Client: A histidine sits on a helical part of my target, close to a glutamate and a methionine, and my nanobody is meant to cover that patch. The target is a helix-turn-helix transcriptional regulator from Oceanospirillales.

Target sequence: MQFSVFIQKHGDDEVAAMLGVKKRTVSSWRRMERAPTPEQAYNIIEKTQQVVDWQGIYQPYVTYRKRQKSKKQSMLTQHNTQQTTNKH

Starting nanobody: EVQLVESGGGLVQAGESLRLSCAASGSLGIILYMGWYRQPPGKQREGVAAIYANGDTEYAESVKGRFAISKANAKNTVYLQMNSLRPEDTAVYYCKVLEPYASYWGQGTQVTVSS

Predicted starting complex, target first:
Amino acid sequence: MQFSVFIQKHGDDEVAAMLGVKKRTVSSWRRMERAPTPEQAYNIIEKTQQVVDWQGIYQPYVTYRKRQKSKKQSMLTQHNTQQTTNKH
Amino acid sequence: EVQLVESGGGLVQAGESLRLSCAASGSLGIILYMGWYRQPPGKQREGVAAIYANGDTEYAESVKGRFAISKANAKNTVYLQMNSLRPEDTAVYYCKVLEPYASYWGQGTQVTVSS
């Protein structure tokens, strides 16, 4: 199970209490602003009895980062093209 | 369908003890968490104690050293031993069970502690 799905199903407050972390920490994970540390990931895996595993924690985050990197490159290319067109 | 049956509530005097029980029945998957919440009169519901599948326990600061949570895995039952009860422990106590895709609440049992 993806960790983001687990958070969405139970809510930030419930997951924060379960994992012994602040609500803001859980919301940062749900929003893909940060990934869990390795120690936090071990706690997640243990507390969920491996229903959320390493792949469920990190694969969604890696996919998110690839999408953000592609969006940033596309915007940079579009900006440079517009800037060049204006000088010509 | 999952059902939670709470028992053991009642009226006691300050300094006395009660033991709450909550039995879960029905089609349950892996139980990740079993716990107790309480709602004091005119206040929001608050966490009291929890026991996780790995055996770890957690307590609210106000009950540490007085309350003890335990479970009987074979019976899907969680217990709350409440010692040295105080009037401020007066509340409706709710059992909660969390599995990966859902959580379930009991109907609540009244605990009243008179001074």

Consultant: All the structures and binding effects here are computed, so they may be mistaken. Numbering is sequential along each chain, with no antibody scheme.

That histidine is the target's H10. The binder's CDR3 lies against it through L98 and the backbone of E99 and P100, while K96 forms a salt bridge with target E14. In CDR1, L32 rests on target F6, M18, T48 and Q49. In CDR2, Y52 covers target M18 and K47, and N54 hydrogen-bonds to target E46. Each mutant builds on the incumbent, the best design so far, and is judged against it.

Client: Consider Y101→F. Does it raise, lower or preserve binding?

Consultant: Lowers it, by prediction. In CDR3, Y101 leans on the target's M1, and the mutant has no reliable placement. Only a hydroxyl is removed, so a polar tip may matter here, though that contact doesn't show why.

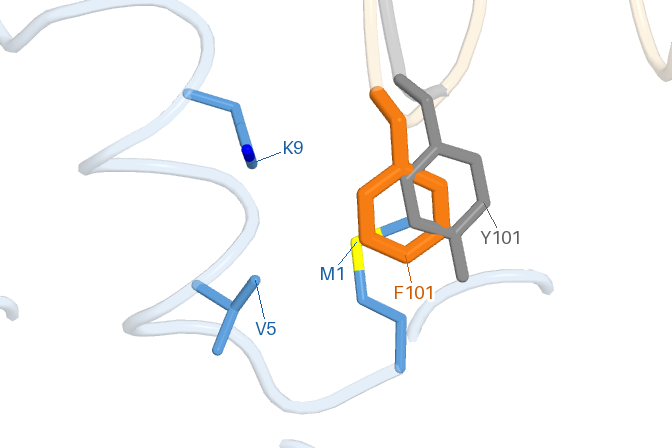
Y101→F near target M1, V5 and K9, with the old side chain gray, the new one orange and target residues blue. In every panel, a dashed line is a polar contact in that particular model; the text follows the consensus of the predictions, so the two can differ.

Client: Would the binder bind better or worse after N54→W, P100→Q and Y101→D?

Consultant: Much worse, the prediction says. No dependable pose emerges. The originals hydrogen-bond to target E46 and H10 and cover M1 and V51. Added bulk, a looser CDR3 or the new charge could each be responsible.

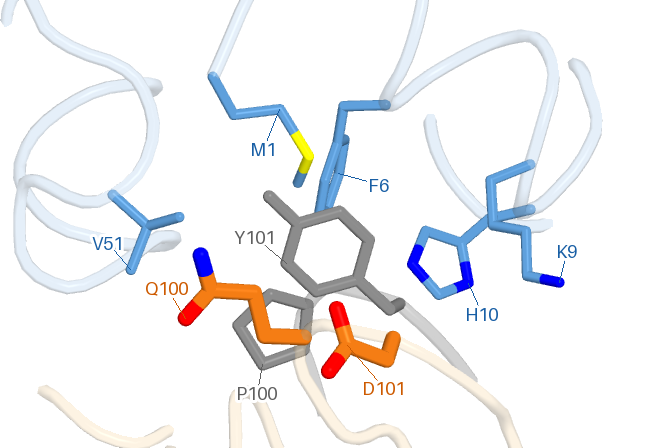
P100→Q and Y101→D, laid onto the earlier pose, near target M1, H10 and V51.

Client: Would a mutant with N54→D, E58→K and A102→N be a stronger or weaker candidate?

Consultant: Stronger, it seems from the prediction, and it becomes the incumbent. D54 trades the hydrogen bond with target E46 for a salt bridge with K47, although it sits near E46's like charge. In CDR2, E58 only grazes target A17, whereas K58 hydrogen-bonds to the backbone of A17 and M18. N102 stays peripheral, and the binder's framework Y37 gains a hydrogen bond to target E14. No single change can take the credit.

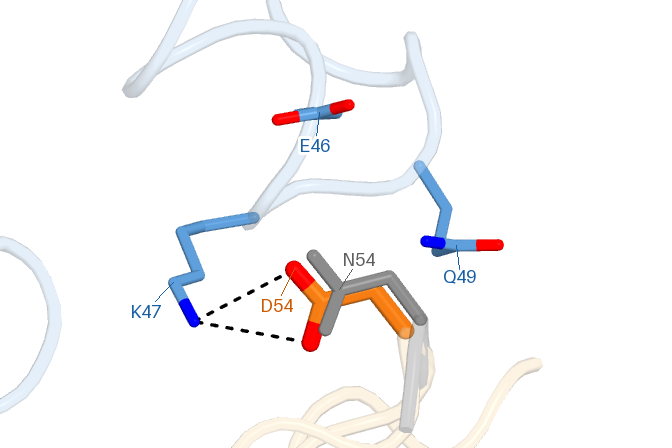
N54→D near target E46, K47 and Q49.

Client: Following I30→T, K58→P and P100→E, how does the binder compare with the incumbent?

Consultant: It is predicted to bind worse. In CDR1, the smaller T30 keeps little of isoleucine's contact with target Q49, and proline cannot supply K58's hydrogen bonds. E100 retains the contacts with target H10 and V51, so the visible losses lie at the other positions.

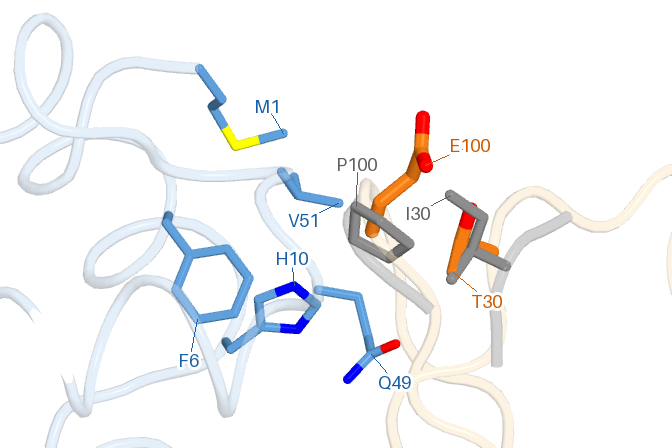
P100→E and I30→T near target H10, Q49 and V51.

Client: With D54→N, P100→A and N102→A, would it lose grip?

Consultant: Yes, its modelled grip loosens. N54 gives up the salt bridge with target K47 and recovers the hydrogen bond to E46. A100 keeps proline's contacts, and A102 only brushes target H10. The binder's Y101 settles against target K9, but Y37 loses its bond to E14. That loss or a more flexible loop might explain it.

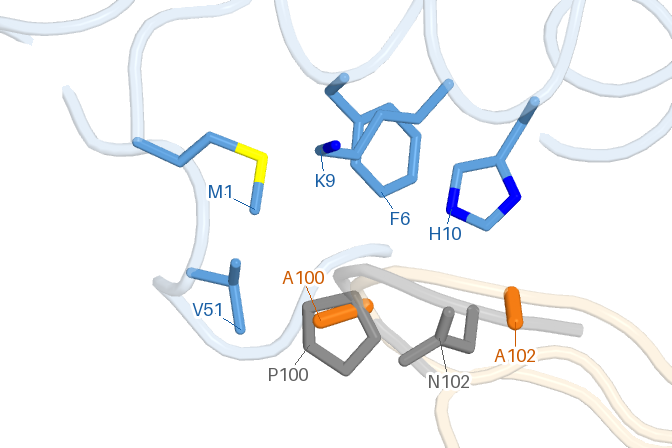
P100→A and N102→A near target K9, H10 and V51.

Client: How would D54→P, P100→Y and Y101→E change engagement with the target?

Consultant: They weaken predicted engagement sharply, leaving no credible pose. In the incumbent, D54 pairs with target K47, P100 meets H10 and V51, and Y101 meets M1 and K9. Moving a proline out of one loop and putting one into another may distort both.

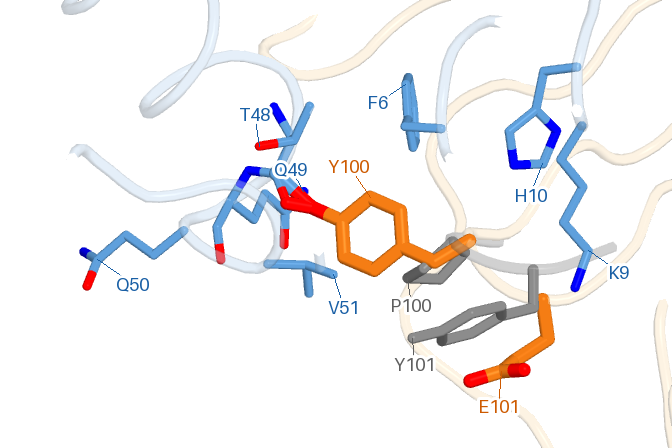
P100→Y and Y101→E near target K9, H10 and V51.

Client: Take D56→E. Is binding raised, lowered or preserved?

Consultant: Preserved, as far as the prediction goes, so the incumbent stays. Either acid at this CDR2 position forms a salt bridge with target K47. The flexible lysine can presumably accommodate the extra length.

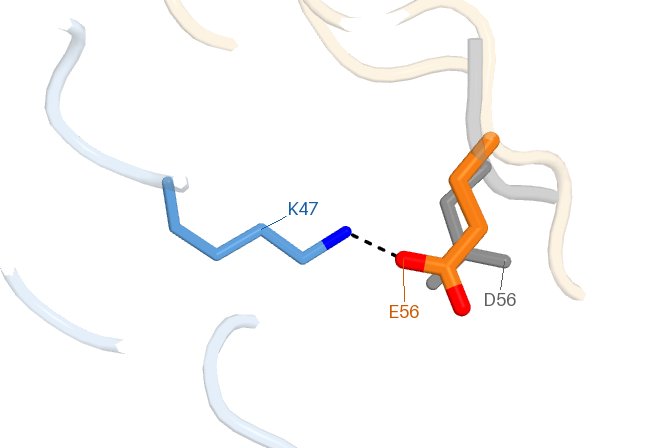
D56→E beside target K47.

Client: Better or worse after D54→N, L98→G and Y101→Q?

Consultant: Better, by prediction, and all three carry forward. L98 lies against target H10 and E14, while glycine hardly reaches H10. The binder's Y33, in CDR1, now hydrogen-bonds to H10 and rests against it and M18, perhaps using the vacated space. Q101 keeps tyrosine's contacts with target M1 and the K9 backbone. The gain comes despite losses: binder residues 54 and 56 give up their salt bridges with target K47, I30 leaves Q49, and L32 leaves T48.

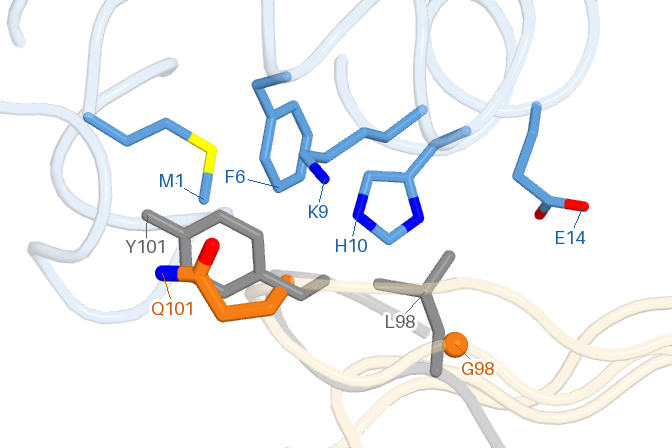
Y101→Q and L98→G near target M1, K9, H10 and E14.

Client: Do Y33→P, E99→D and P100→L make a stronger or weaker candidate?

Consultant: A far weaker one, computationally, with no settled pose. All three originals hydrogen-bond to target H10, Y33 while also covering E14 and M18. Proline has neither tyrosine's reach nor its hydroxyl, though the CDR3 changes may contribute too.

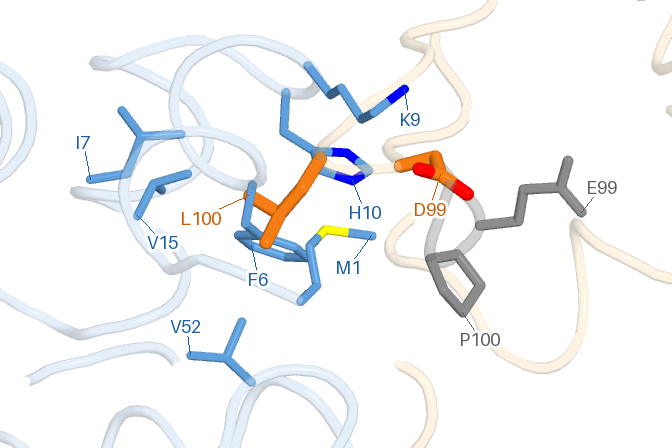
P100→L and E99→D, laid onto the earlier pose, near target M1, F6 and H10.

Client: How does L32→Y, K58→Q and P100→F compare with the incumbent?

Consultant: Its predicted binding is much worse, and its placement is uncertain. L32 fits against target F6 and Q49, and P100 against V51, so larger aromatic rings might crowd those spots. K58 only skims target A17 and G20 in this incumbent, leaving it little contact to lose.

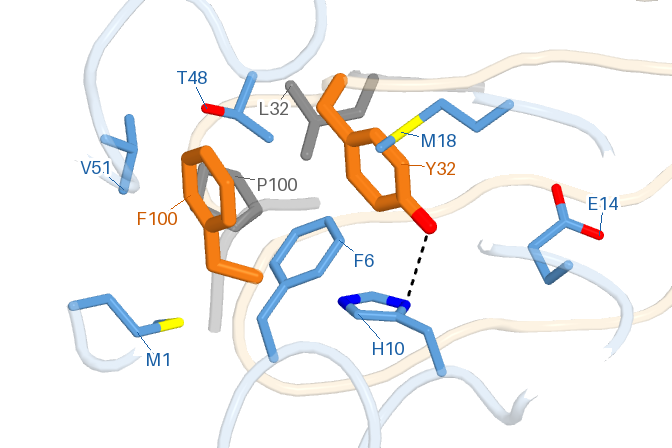
P100→F and L32→Y near target F6, H10, T48 and V51.

Client: If N54→D were made alone, would the binder lose grip?

Consultant: Yes, its predicted grip loosens greatly, with no trustworthy pose. N54 has no lasting target contact here, so no broken bond explains it. Repulsion from target E46 is plausible, but an earlier incumbent carries D54, so any such penalty must depend on the surrounding residues.

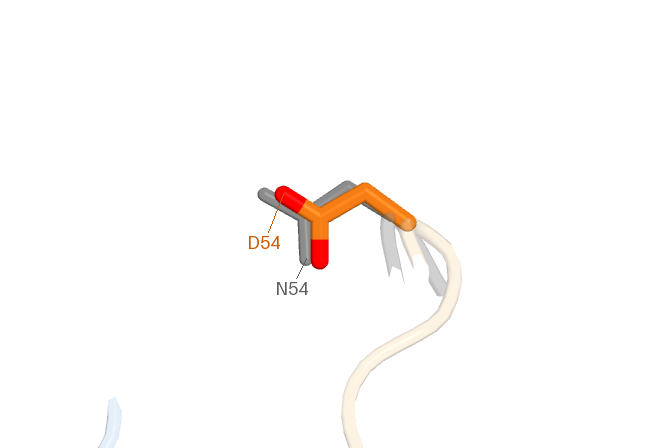
N54→D, laid onto the earlier pose, with no target residue close enough to draw.

Client: How would Y33→M change engagement?

Consultant: It weakens it in the prediction. Tyrosine spans target H10, E14 and M18, whereas methionine just brushes E14 and lacks the hydroxyl for bonding to H10. The binder's K96, Q101 and S103 also lose hydrogen bonds around target H10 and K9. New contacts with target K47, T48 and Q49 don't compensate, which suggests the ring helps seat CDR3 as well.

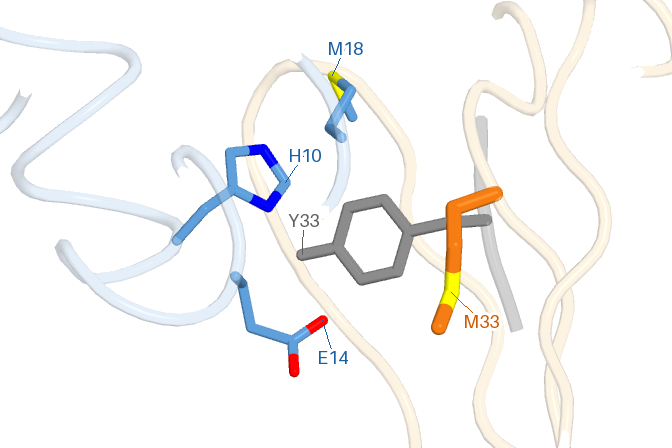
Y33→M near target H10, E14 and M18.

Client: Consider G98→L. Does binding rise, fall or hold?

Consultant: It is expected to fall. Leucine regains its contact with target H10 and E14, and binder I30 and L32 add contacts too. But the binder's Y33 comes off H10, and K96 loses its hydrogen bond to the H10 backbone. I infer that glycine helps by leaving room for these better interactions.

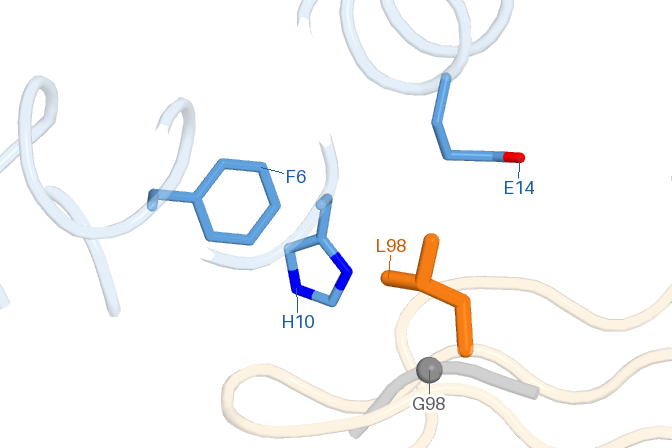
G98→L near target F6, H10 and E14.

Client: Would it bind better or worse after Y52→H, E99→Y and P100→Q?

Consultant: Far worse, apparently, as no convincing pose is predicted. Y52 lies on target M18 and hydrogen-bonds to its backbone, which a shorter histidine might not reach. E99 and P100 bond to target H10 through their backbone, so replacing them could matter through loop shape.

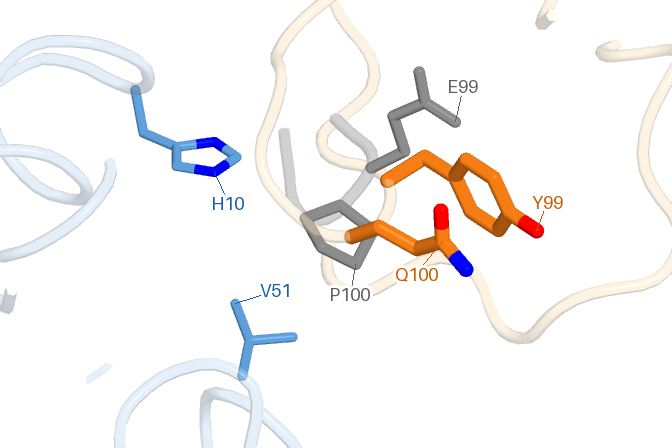
P100→Q and E99→Y near target H10 and V51.

Client: Is the mutant with Y52→I, K96→H and E99→S stronger or weaker?

Consultant: Much weaker in the prediction, which finds no clear placement. Isoleucine cannot make Y52's hydrogen bond to target M18. Histidine, shorter and mostly neutral, is a poor substitute for K96 in bridging target E14 and the H10 backbone. The effect of S99, at a position that bonds to H10 by its backbone, can't be separated from theirs.

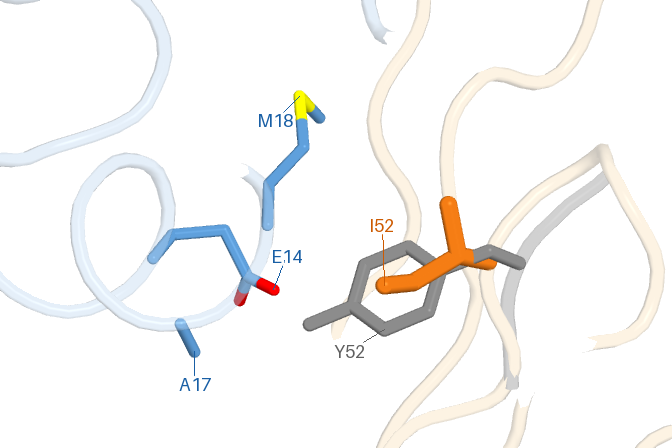
Y52→I, laid onto the earlier pose, near target E14, A17 and M18.

Client: Following Y33→D, P100→L and Q101→Y, where does it stand against the incumbent?

Consultant: Far below it in predicted binding, without a reliable pose. Aspartate removes the ring covering target H10 and M18 and could put negative charge beside E14. The other changes alter the loop touching target V51, M1 and K9, although earlier incumbents accommodate Y101.

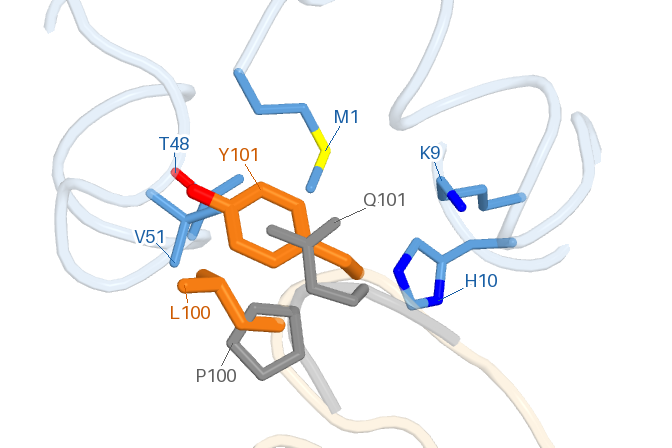
P100→L and Q101→Y near target M1, K9, H10 and V51.

Client: Would G98→F cost it grip?

Consultant: Yes, the computed grip loosens a great deal. Phenylalanine reaches target F6, H10 and M18, far more than glycine does, and binder D56 regains its salt bridge with target K47. Yet the binder's Y33 and K96 lose their hydrogen bonds to H10, just as with leucine. Bulk here seems to displace more useful contacts than it makes.

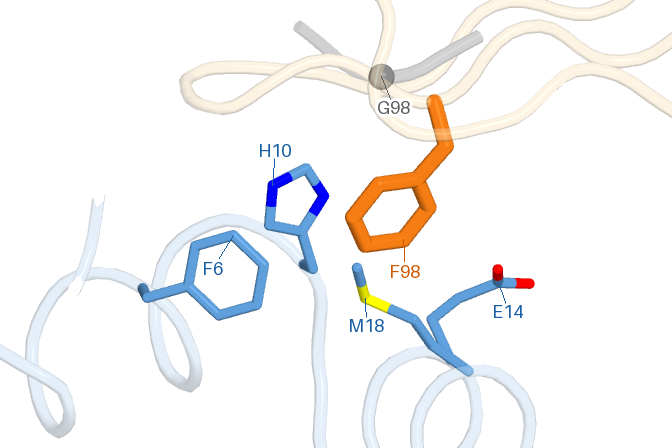
G98→F near target F6, H10, E14 and M18.

Client: What would K58→S do to engagement?

Consultant: It strengthens predicted engagement, making this the new incumbent. Lysine grazes target A17 and G20, and serine only A17. Elsewhere, binder L32 returns to target T48, and N54 and D56 close on K47. A shorter side chain may let CDR2 settle, but the contacts at 58 don't explain the gain themselves.

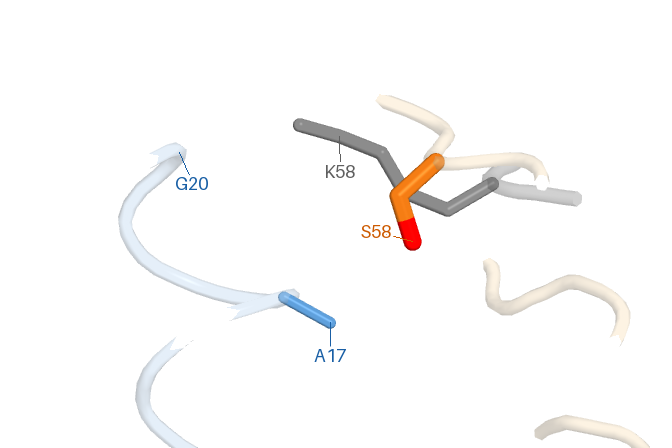
K58→S near target A17 and G20.

Client: Consider A50→E, Y52→V and K96→R. Do they raise, lower or preserve binding?

Consultant: They lower it steeply in the prediction, and no firm pose remains. The binder's A50 sits at the edge of target E14, where another acid could be repelled. Valine cannot make Y52's hydrogen bonds to the backbone of target A17 and M18. Arginine keeps K96's charge, but its broader tip may fit differently between target E14 and H10.

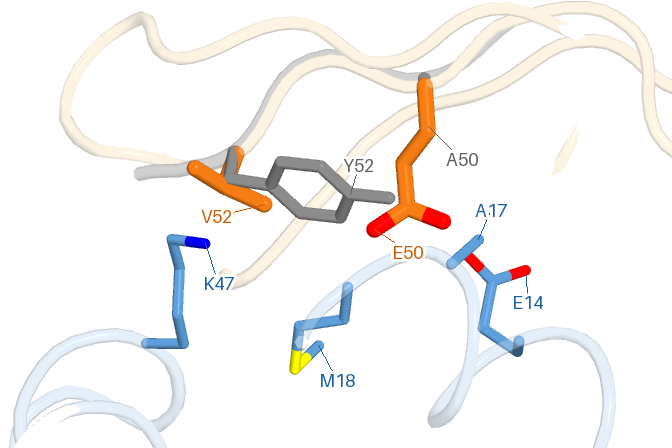
Y52→V and A50→E, laid onto the earlier pose, near target E14, A17 and M18.

Client: Which design comes out best overall?

Consultant: The K58→S mutant, which differs from the start by E58→S, L98→G, Y101→Q and A102→N. It is predicted to bind far better than the starting nanobody, though confidence in its interface is only moderate.

Final sequence: EVQLVESGGGLVQAGESLRLSCAASGSLGIILYMGWYRQPPGKQREGVAAIYANGDTSYAESVKGRFAISKANAKNTVYLQMNSLRPEDTAVYYCKVGEPQNSYWGQGTQVTVSS

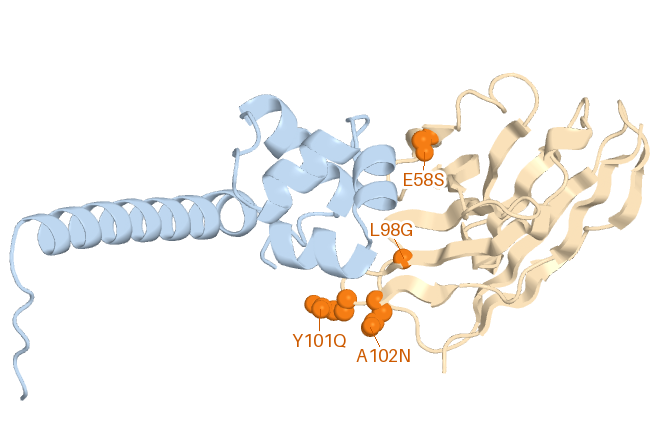
The final complex, with the target pale blue, the binder pale orange and side chains that differ from the start as orange spheres.

Client: What does this target want from a binder?

Consultant: The predictions favor a mix of rings and polar groups around target H10, E14 and M18. On the binder, that means tyrosine at 33 to cover and hydrogen-bond H10, with glycine at 98 apparently leaving it room. Single changes support both. The modelled contacts also favor lysine at 96 and tyrosine at 37 for target E14, and tyrosine at 52 for M18 and the neighboring backbone, though none is changed alone.

Around that core, the favored binder has leucine at 32 against target F6, T48 and Q49, and a CDR3 backbone at 99 and 100 that bonds to H10. Every mutant replacing P100 fares worse, but always alongside other changes. The predictions also favor a small serine at 58, a polar-tipped residue at 101, and an acid at 56 for target K47.

They argue against bulk at 98, losing the tyrosine at 33, and aspartate at 54 once G98 and Q101 are in place. Above all, they disfavor extra contact gained at the expense of the hydrogen bonds to target H10.